# Swapping residues in a minibinder against a DUF177 protein

The target is a DUF177 domain-containing protein from an Acholeplasmataceae bacterium.

Target sequence: MKWSLQQLHKHNGKPFSFSGTFNFEKEIENISDILGISEVEVEGIGRNVFEDDFKFDLHIRATLTLEDARTLEPVLYPLDLEVSEVFSTNPDNADAYFVEKNTIDLRPLVWECILLEKPMRIVKEEVTDN

Starting binder: MKTKIQKIAELFAKYLKVSVGVESAEIKYDEKDPNIARVKAIYDGIKFEFTIYKKPIDVKINPENPDGDSAKNKYRLMSRKADKFVKWIKSQ

A model of the two together, with the target as the first chain:
Amino acid sequence: MKWSLQQLHKHNGKPFSFSGTFNFEKEIENISDILGISEVEVEGIGRNVFEDDFKFDLHIRATLTLEDARTLEPVLYPLDLEVSEVFSTNPDNADAYFVEKNTIDLRPLVWECILLEKPMRIVKEEVTDN
Amino acid sequence: MKTKIQKIAELFAKYLKVSVGVESAEIKYDEKDPNIARVKAIYDGIKFEFTIYKKPIDVKINPENPDGDSAKNKYRLMSRKADKFVKWIKSQ
Repeated sequence: MKWSLQQLHKHNGKPFSFSGTFNFEKEIENISDILGISEVEVEGIGRNVFEDDFKFDLHIRATLTLEDARTLEPVLYPLDLEVSEVFSTNPDNADAYFVEKNTIDLRPLVWECILLEKPMRIVKEEVTDN
Repeated sequence: MKTKIQKIAELFAKYLKVSVGVESAEIKYDEKDPNIARVKAIYDGIKFEFTIYKKPIDVKINPENPDGDSAKNKYRLMSRKADKFVKWIKSQ
């Protein structure tokens, strides 16, 4: 799910649909509270909204296997996310995902969505002033 | 016994390493202000610095981090993770 801006402009402003999968097994190796991740299924619609700005509406489905912070037992955590994101070449657009090298690649965005949806799983000690 | 700022900073550094997957997280305390700590982290080869406050509890990514279009999306992610941590710690 990766396009040049030239490829995307060939749709002439009309919406286009796509689907595919990602494997993030390498990425979870650096995250100790994720024990496993299913293949990540993505379906979506993209469209040009202004100049080189493209809006993507995604449906992301996966299952995480998480480690319980206290028991260390595996816990299945299903993900079913709907995400809307604008990609822009304008670096001053703080609300948009920045387009690098005139290429839109959904892989980094999908990974970020998974990281942001993952629940907080650290154990907190009581915080007091001394 | 640890101070409140030390406990918050250690929790944030642990959060970055365990739940975000940063390559490193180093805590530094402010010499002049005991209500402030800083955490320096490396994610995907990019350096990030966070300022931690205890009154009120907050974590802000340093706006003086390297300018660069290539790092922009990673700063966006790190800012969102810091906000999620603050929401979580305040809910406890």

All structures and binding outcomes here are computed, not measured.

## M1G and T3S

When it comes to M1G plus T3S, predicted binding gets better. In the binder's opening loop, Gly1 gives up most of Met1's packing against target Asn130, and Ser3 only grazes the target's tail. Binder Lys4 and Lys7 gain backbone-mediated hydrogen bonds with Asp129 and Thr128, so perhaps smaller neighbors let the tail settle. Both swaps enter the template, the best design so far.

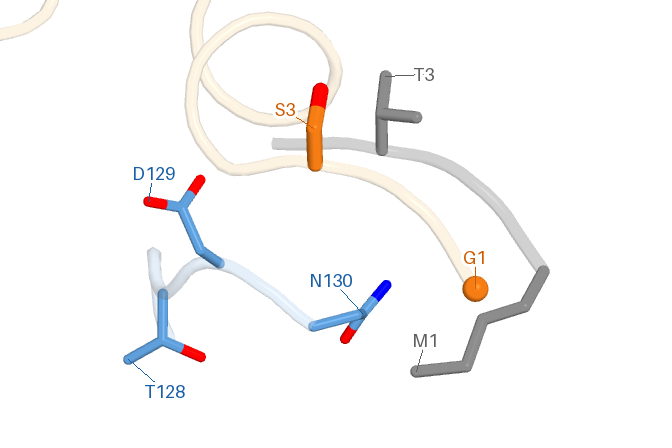
T3S and M1G by target Thr128, Asp129 and Asn130, with old side chains gray, new ones orange and target residues blue. In every panel, a dashed line is a polar contact in that particular model; the text counts only contacts that most of the models share.

## K54R and N73Y

The K54R and N73Y changes seem to hurt predicted binding badly. The binder's loop residue Lys54 forms a salt bridge with target Asp129, while Asn73 in helix 2 lies against Tyr97 and Phe98 and hydrogen-bonds to the Phe98 backbone. The mutant cannot be placed reliably, leaving the cause open. The template stays.

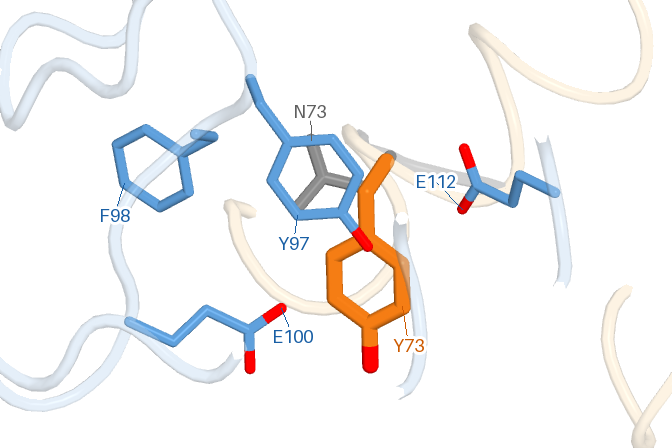
N73Y laid onto the earlier design's pose, near target Tyr97, Phe98 and Glu112.

## K2T, S19N and W88F

Status of K2T, S19N and W88F: predicted affinity about level with the template. Binder Thr2 keeps the backbone bond to target Asn130, and Phe88 covers Met120, Ile122 and Lys124 as tryptophan does. Asn19 loses serine's hydrogen bond to target Asp33. Small effects could be cancelling, and none of the swaps is kept.

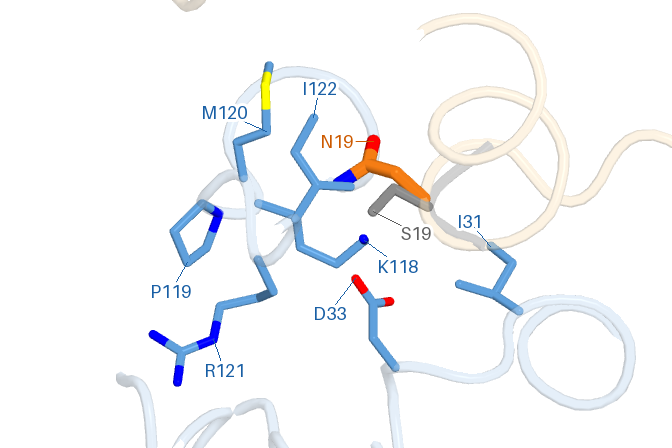
S19N near target Asp33, Lys118 and Met120.

## K84E

From what the model says, K84E likely has little effect on binding. Lys84, in binder helix 2, hydrogen-bonds to the backbone of target Leu116 and Lys118. Glutamate cannot donate those bonds and only brushes Leu116, so they appear dispensable here. The template keeps lysine.

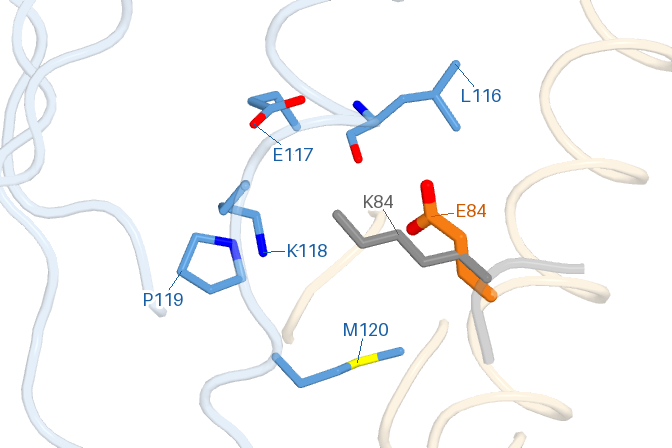
K84E beside target Leu116, Glu117 and Lys118.

## S19N

With S19N alone, predicted binding gets better. This residue in binder helix 1 again loses its bond to target Asp33 while its backbone holds Lys118. Binder Lys81 gains packing on Leu115, and Lys84 loses its bond to Lys118. These shifts don't clearly explain the gain, but Asn19 joins the template.

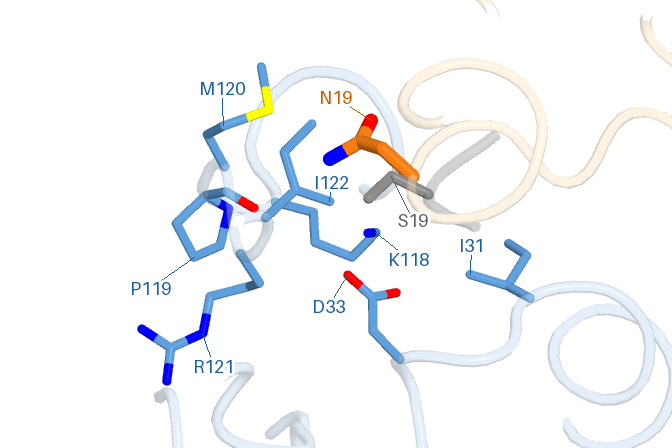
S19N with target Asp33 and the stretch from Lys118 to Ile122.

## K81L

The K81L change seems to help predicted binding. In binder helix 2, lysine bonds to the target's Leu115 backbone and rests on Leu115 and Leu116. Leucine keeps only the Leu116 contact, but this greasy spot may suit an uncharged side chain. Elsewhere, binder Lys4 forms a salt bridge with Asp129, and Val18 pairs backbones with target Ser32. Leu81 is carried forward.

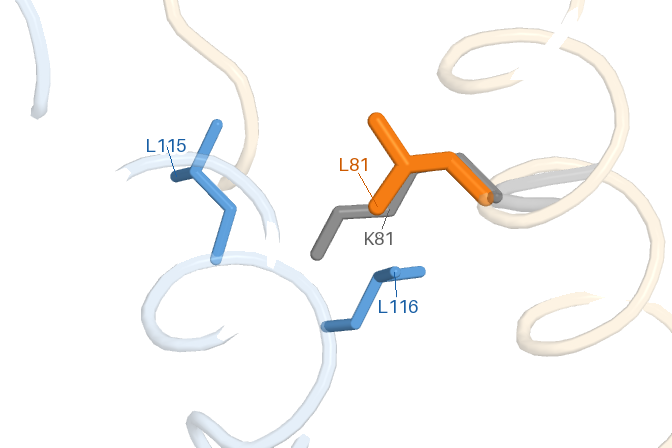
K81L against target Leu115 and Leu116.

## V20G and R76Y

Status of V20G and R76Y: predicted affinity far below the template's. Binder Tyr76 rests on target Tyr97, giving up arginine's salt bridge with Glu85. Position 20 makes little contact either way, though glycine could loosen helix 1, and neighboring Val18 and Asn19 lose backbone bonds to the target. Either swap could be responsible, and both are dropped.

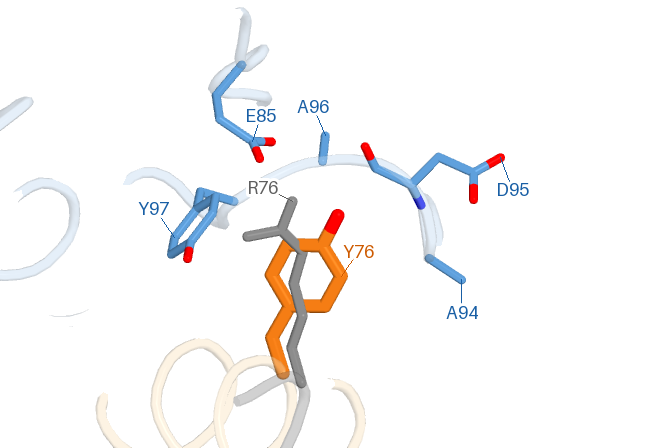
R76Y near target Glu85, Ala96 and Tyr97.

## Y15W

According to the model, Y15W likely leaves binding about the same. The larger ring in binder helix 1 keeps tyrosine's contact with target Met120 and extends to Ile122. This hydrophobic patch apparently accepts either aromatic, and Tyr15 stays.

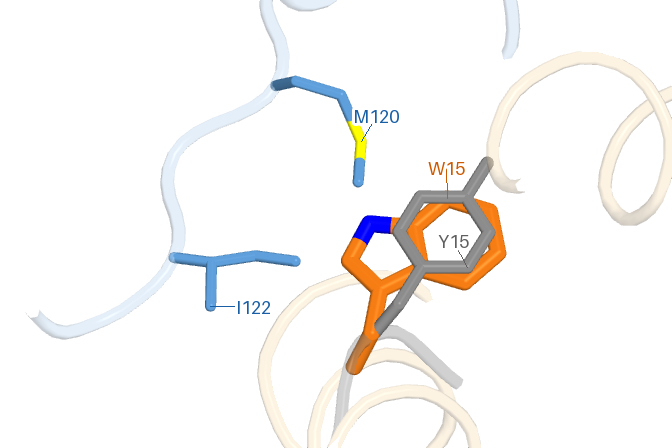
Y15W against target Met120 and Ile122.

## G21S, N73D and R76H

When it comes to G21S, N73D and R76H, predicted binding gets much worse. No dependable pose emerges for this mutant. Binder Gly21 only skims target Asn30 and Ile31, but the other swaps replace established contacts. Aspartate lacks Asn73's amide donor for the target's Phe98 backbone, and histidine is shorter than Arg76 and usually neutral, a poor match for Glu85. The blame can't be divided, and the template stands.

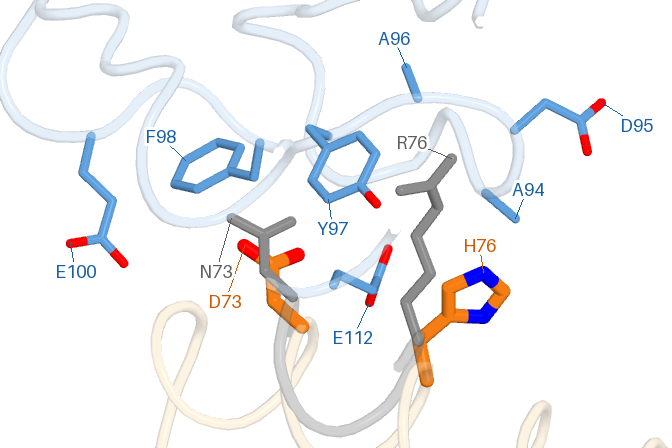
N73D and R76H near target Ala96, Tyr97, Phe98 and Glu112.

## D69L

The D69L change seems to do little to predicted binding. This binder loop position leans on target Phe98 as either aspartate or leucine. A greasier partner for the ring brings no net benefit, with contacts elsewhere both gained and lost. Asp69 stays.

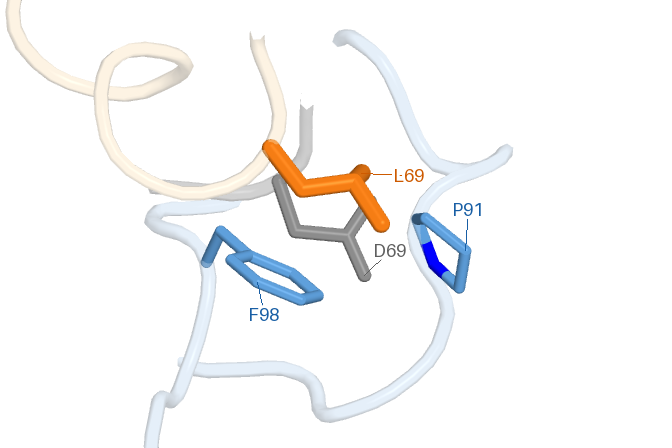
D69L beside target Pro91 and Phe98.

## N73Y

Status of N73Y alone: predicted affinity sharply reduced from the template. Binder Tyr73 still touches target Tyr97 but loses both the packing and the backbone hydrogen bond at Phe98. Binder Lys72 also leaves Pro91, and Leu77 leaves Leu116. The bulky ring probably shifts helix 2, and new contacts with target Trp111 and Glu112 don't compensate. Asn73 stays.

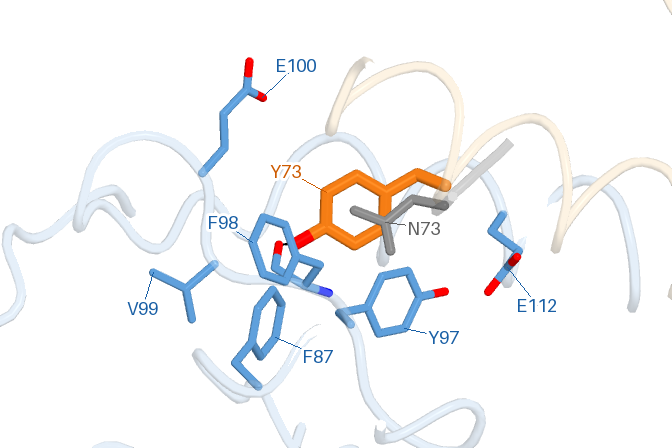
N73Y among target Phe87, Tyr97, Phe98 and Glu112.

## V18I, N19S and Q92N

From what the model says, V18I, N19S and Q92N together likely enhance binding. Binder Ile18 keeps the backbone pairing with target Ser32 and adds packing on Asp33. Ser19 regains its Asp33 bond, giving up bonds that asparagine makes in the template with Lys118 and Arg121, though its own backbone still holds Lys118. Terminal Asn92 just grazes target Lys124, where glutamine has no lasting contact.

Since the opposite swap at 19 helps in an earlier template, the preference may depend on its neighbors, or the gain may come from the other swaps. All three are carried forward.

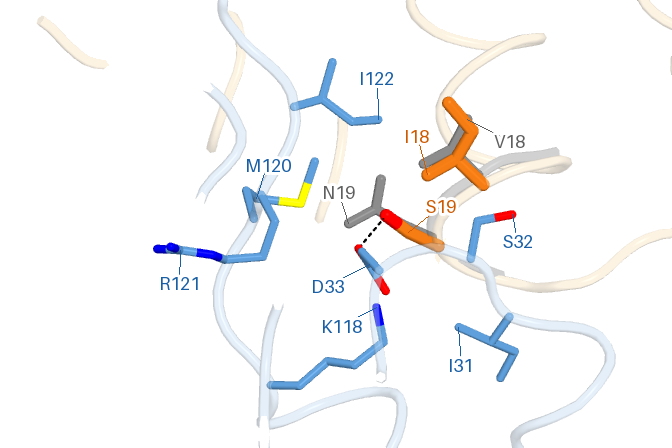
N19S and V18I near target Ser32, Asp33, Lys118 and Arg121.

## K28E

With K28E, predicted binding stays about where it is. Neither side chain on the binder's first strand makes lasting contact with the target, which probably explains why reversing the charge matters so little. The template is unchanged.

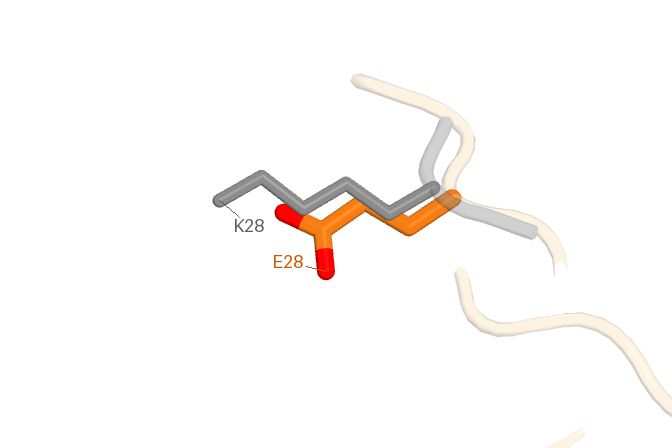
K28E, with no target residue close enough to draw.

## D69Y, N73Y and N92D

The D69Y, N73Y and N92D changes seem to hurt predicted binding severely. Binder Tyr69 still meets target Phe98, and Asp92 remains marginal at Lys124. Tyr73 again abandons Phe98, now touching Tyr97 and Pro108, while binder Lys72 loses its packing on Pro91 and Phe98. Given its result alone, N73Y is the likeliest cause. Nothing is kept.

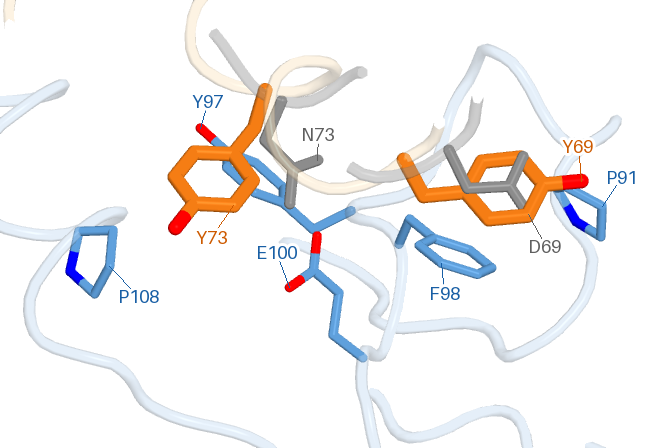
N73Y and D69Y near target Pro91, Tyr97, Phe98 and Pro108.

## K28E and K72P

Status of K28E and K72P: predicted affinity roughly matching the template's. Binder Glu28 again stays clear of the target. Pro72 keeps lysine's packing on target Phe98 but loses the hydrogen bond and packing at Pro91, suggesting those are optional. Proline may be tolerated because it sits near the start of helix 2. Neither swap is adopted.

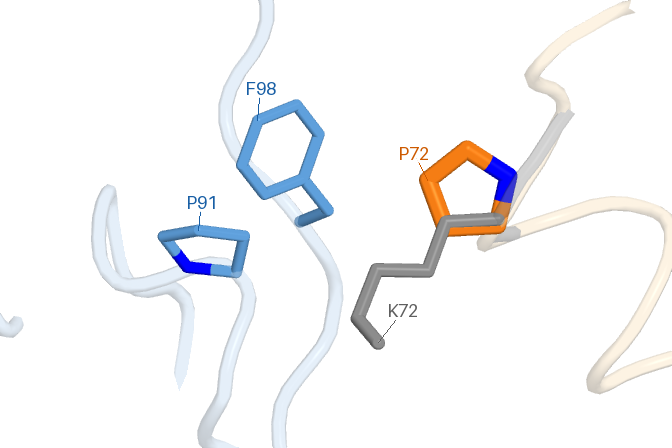
K72P beside target Pro91 and Phe98.

## I46V

Going by the model, I46V likely makes no real difference to binding. Neither residue on the binder's third strand engages the target steadily, so trimming a methyl group plausibly goes unnoticed. Ile46 stays.

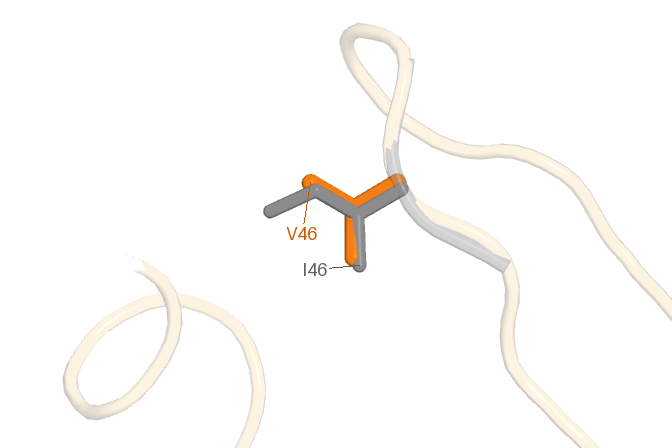
I46V, with no target residue near enough to show.

## What this target wants from a binder

The best design is the template left by V18I, N19S and Q92N. Relative to the start it carries M1G, T3S, V18I, K81L and Q92N, and it is predicted to bind far better, with a confidently modelled interface.

Final binder: GKSKIQKIAELFAKYLKISVGVESAEIKYDEKDPNIARVKAIYDGIKFEFTIYKKPIDVKINPENPDGDSAKNKYRLMSRLADKFVKWIKSN

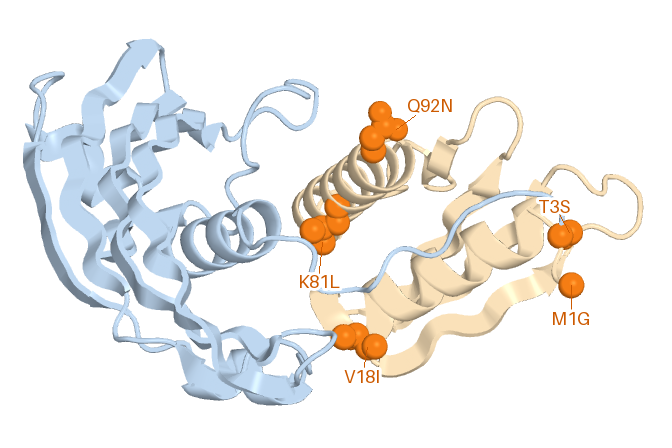
The final complex, with the target pale blue, the binder pale orange and side chains that differ from the start as orange spheres.

The predictions most clearly favor asparagine at binder position 73, a compact amide that can bond to the target's Phe98 backbone. They also favor leucine over lysine at 81, against target Leu116. Arg76 looks worth keeping opposite Glu85, although it is only ever replaced alongside other residues.

The modelled interface also relies on aromatics at binder 15 and 88 covering target Met120 and Ile122, with some freedom in ring size. Ile18 and a small polar residue at 19 meet Ser32, Asp33 and Lys118. Binder Lys4, Lys7 and Lys54 hold the target's acidic tail, and small residues at 1 and 3 are favored as a pair.

The predictions argue against tyrosine at 73 and against combinations that remove Asn73 or Arg76. The swaps tried at 28, 46, 72 and 84, and leucine at 69, offer no predicted gain.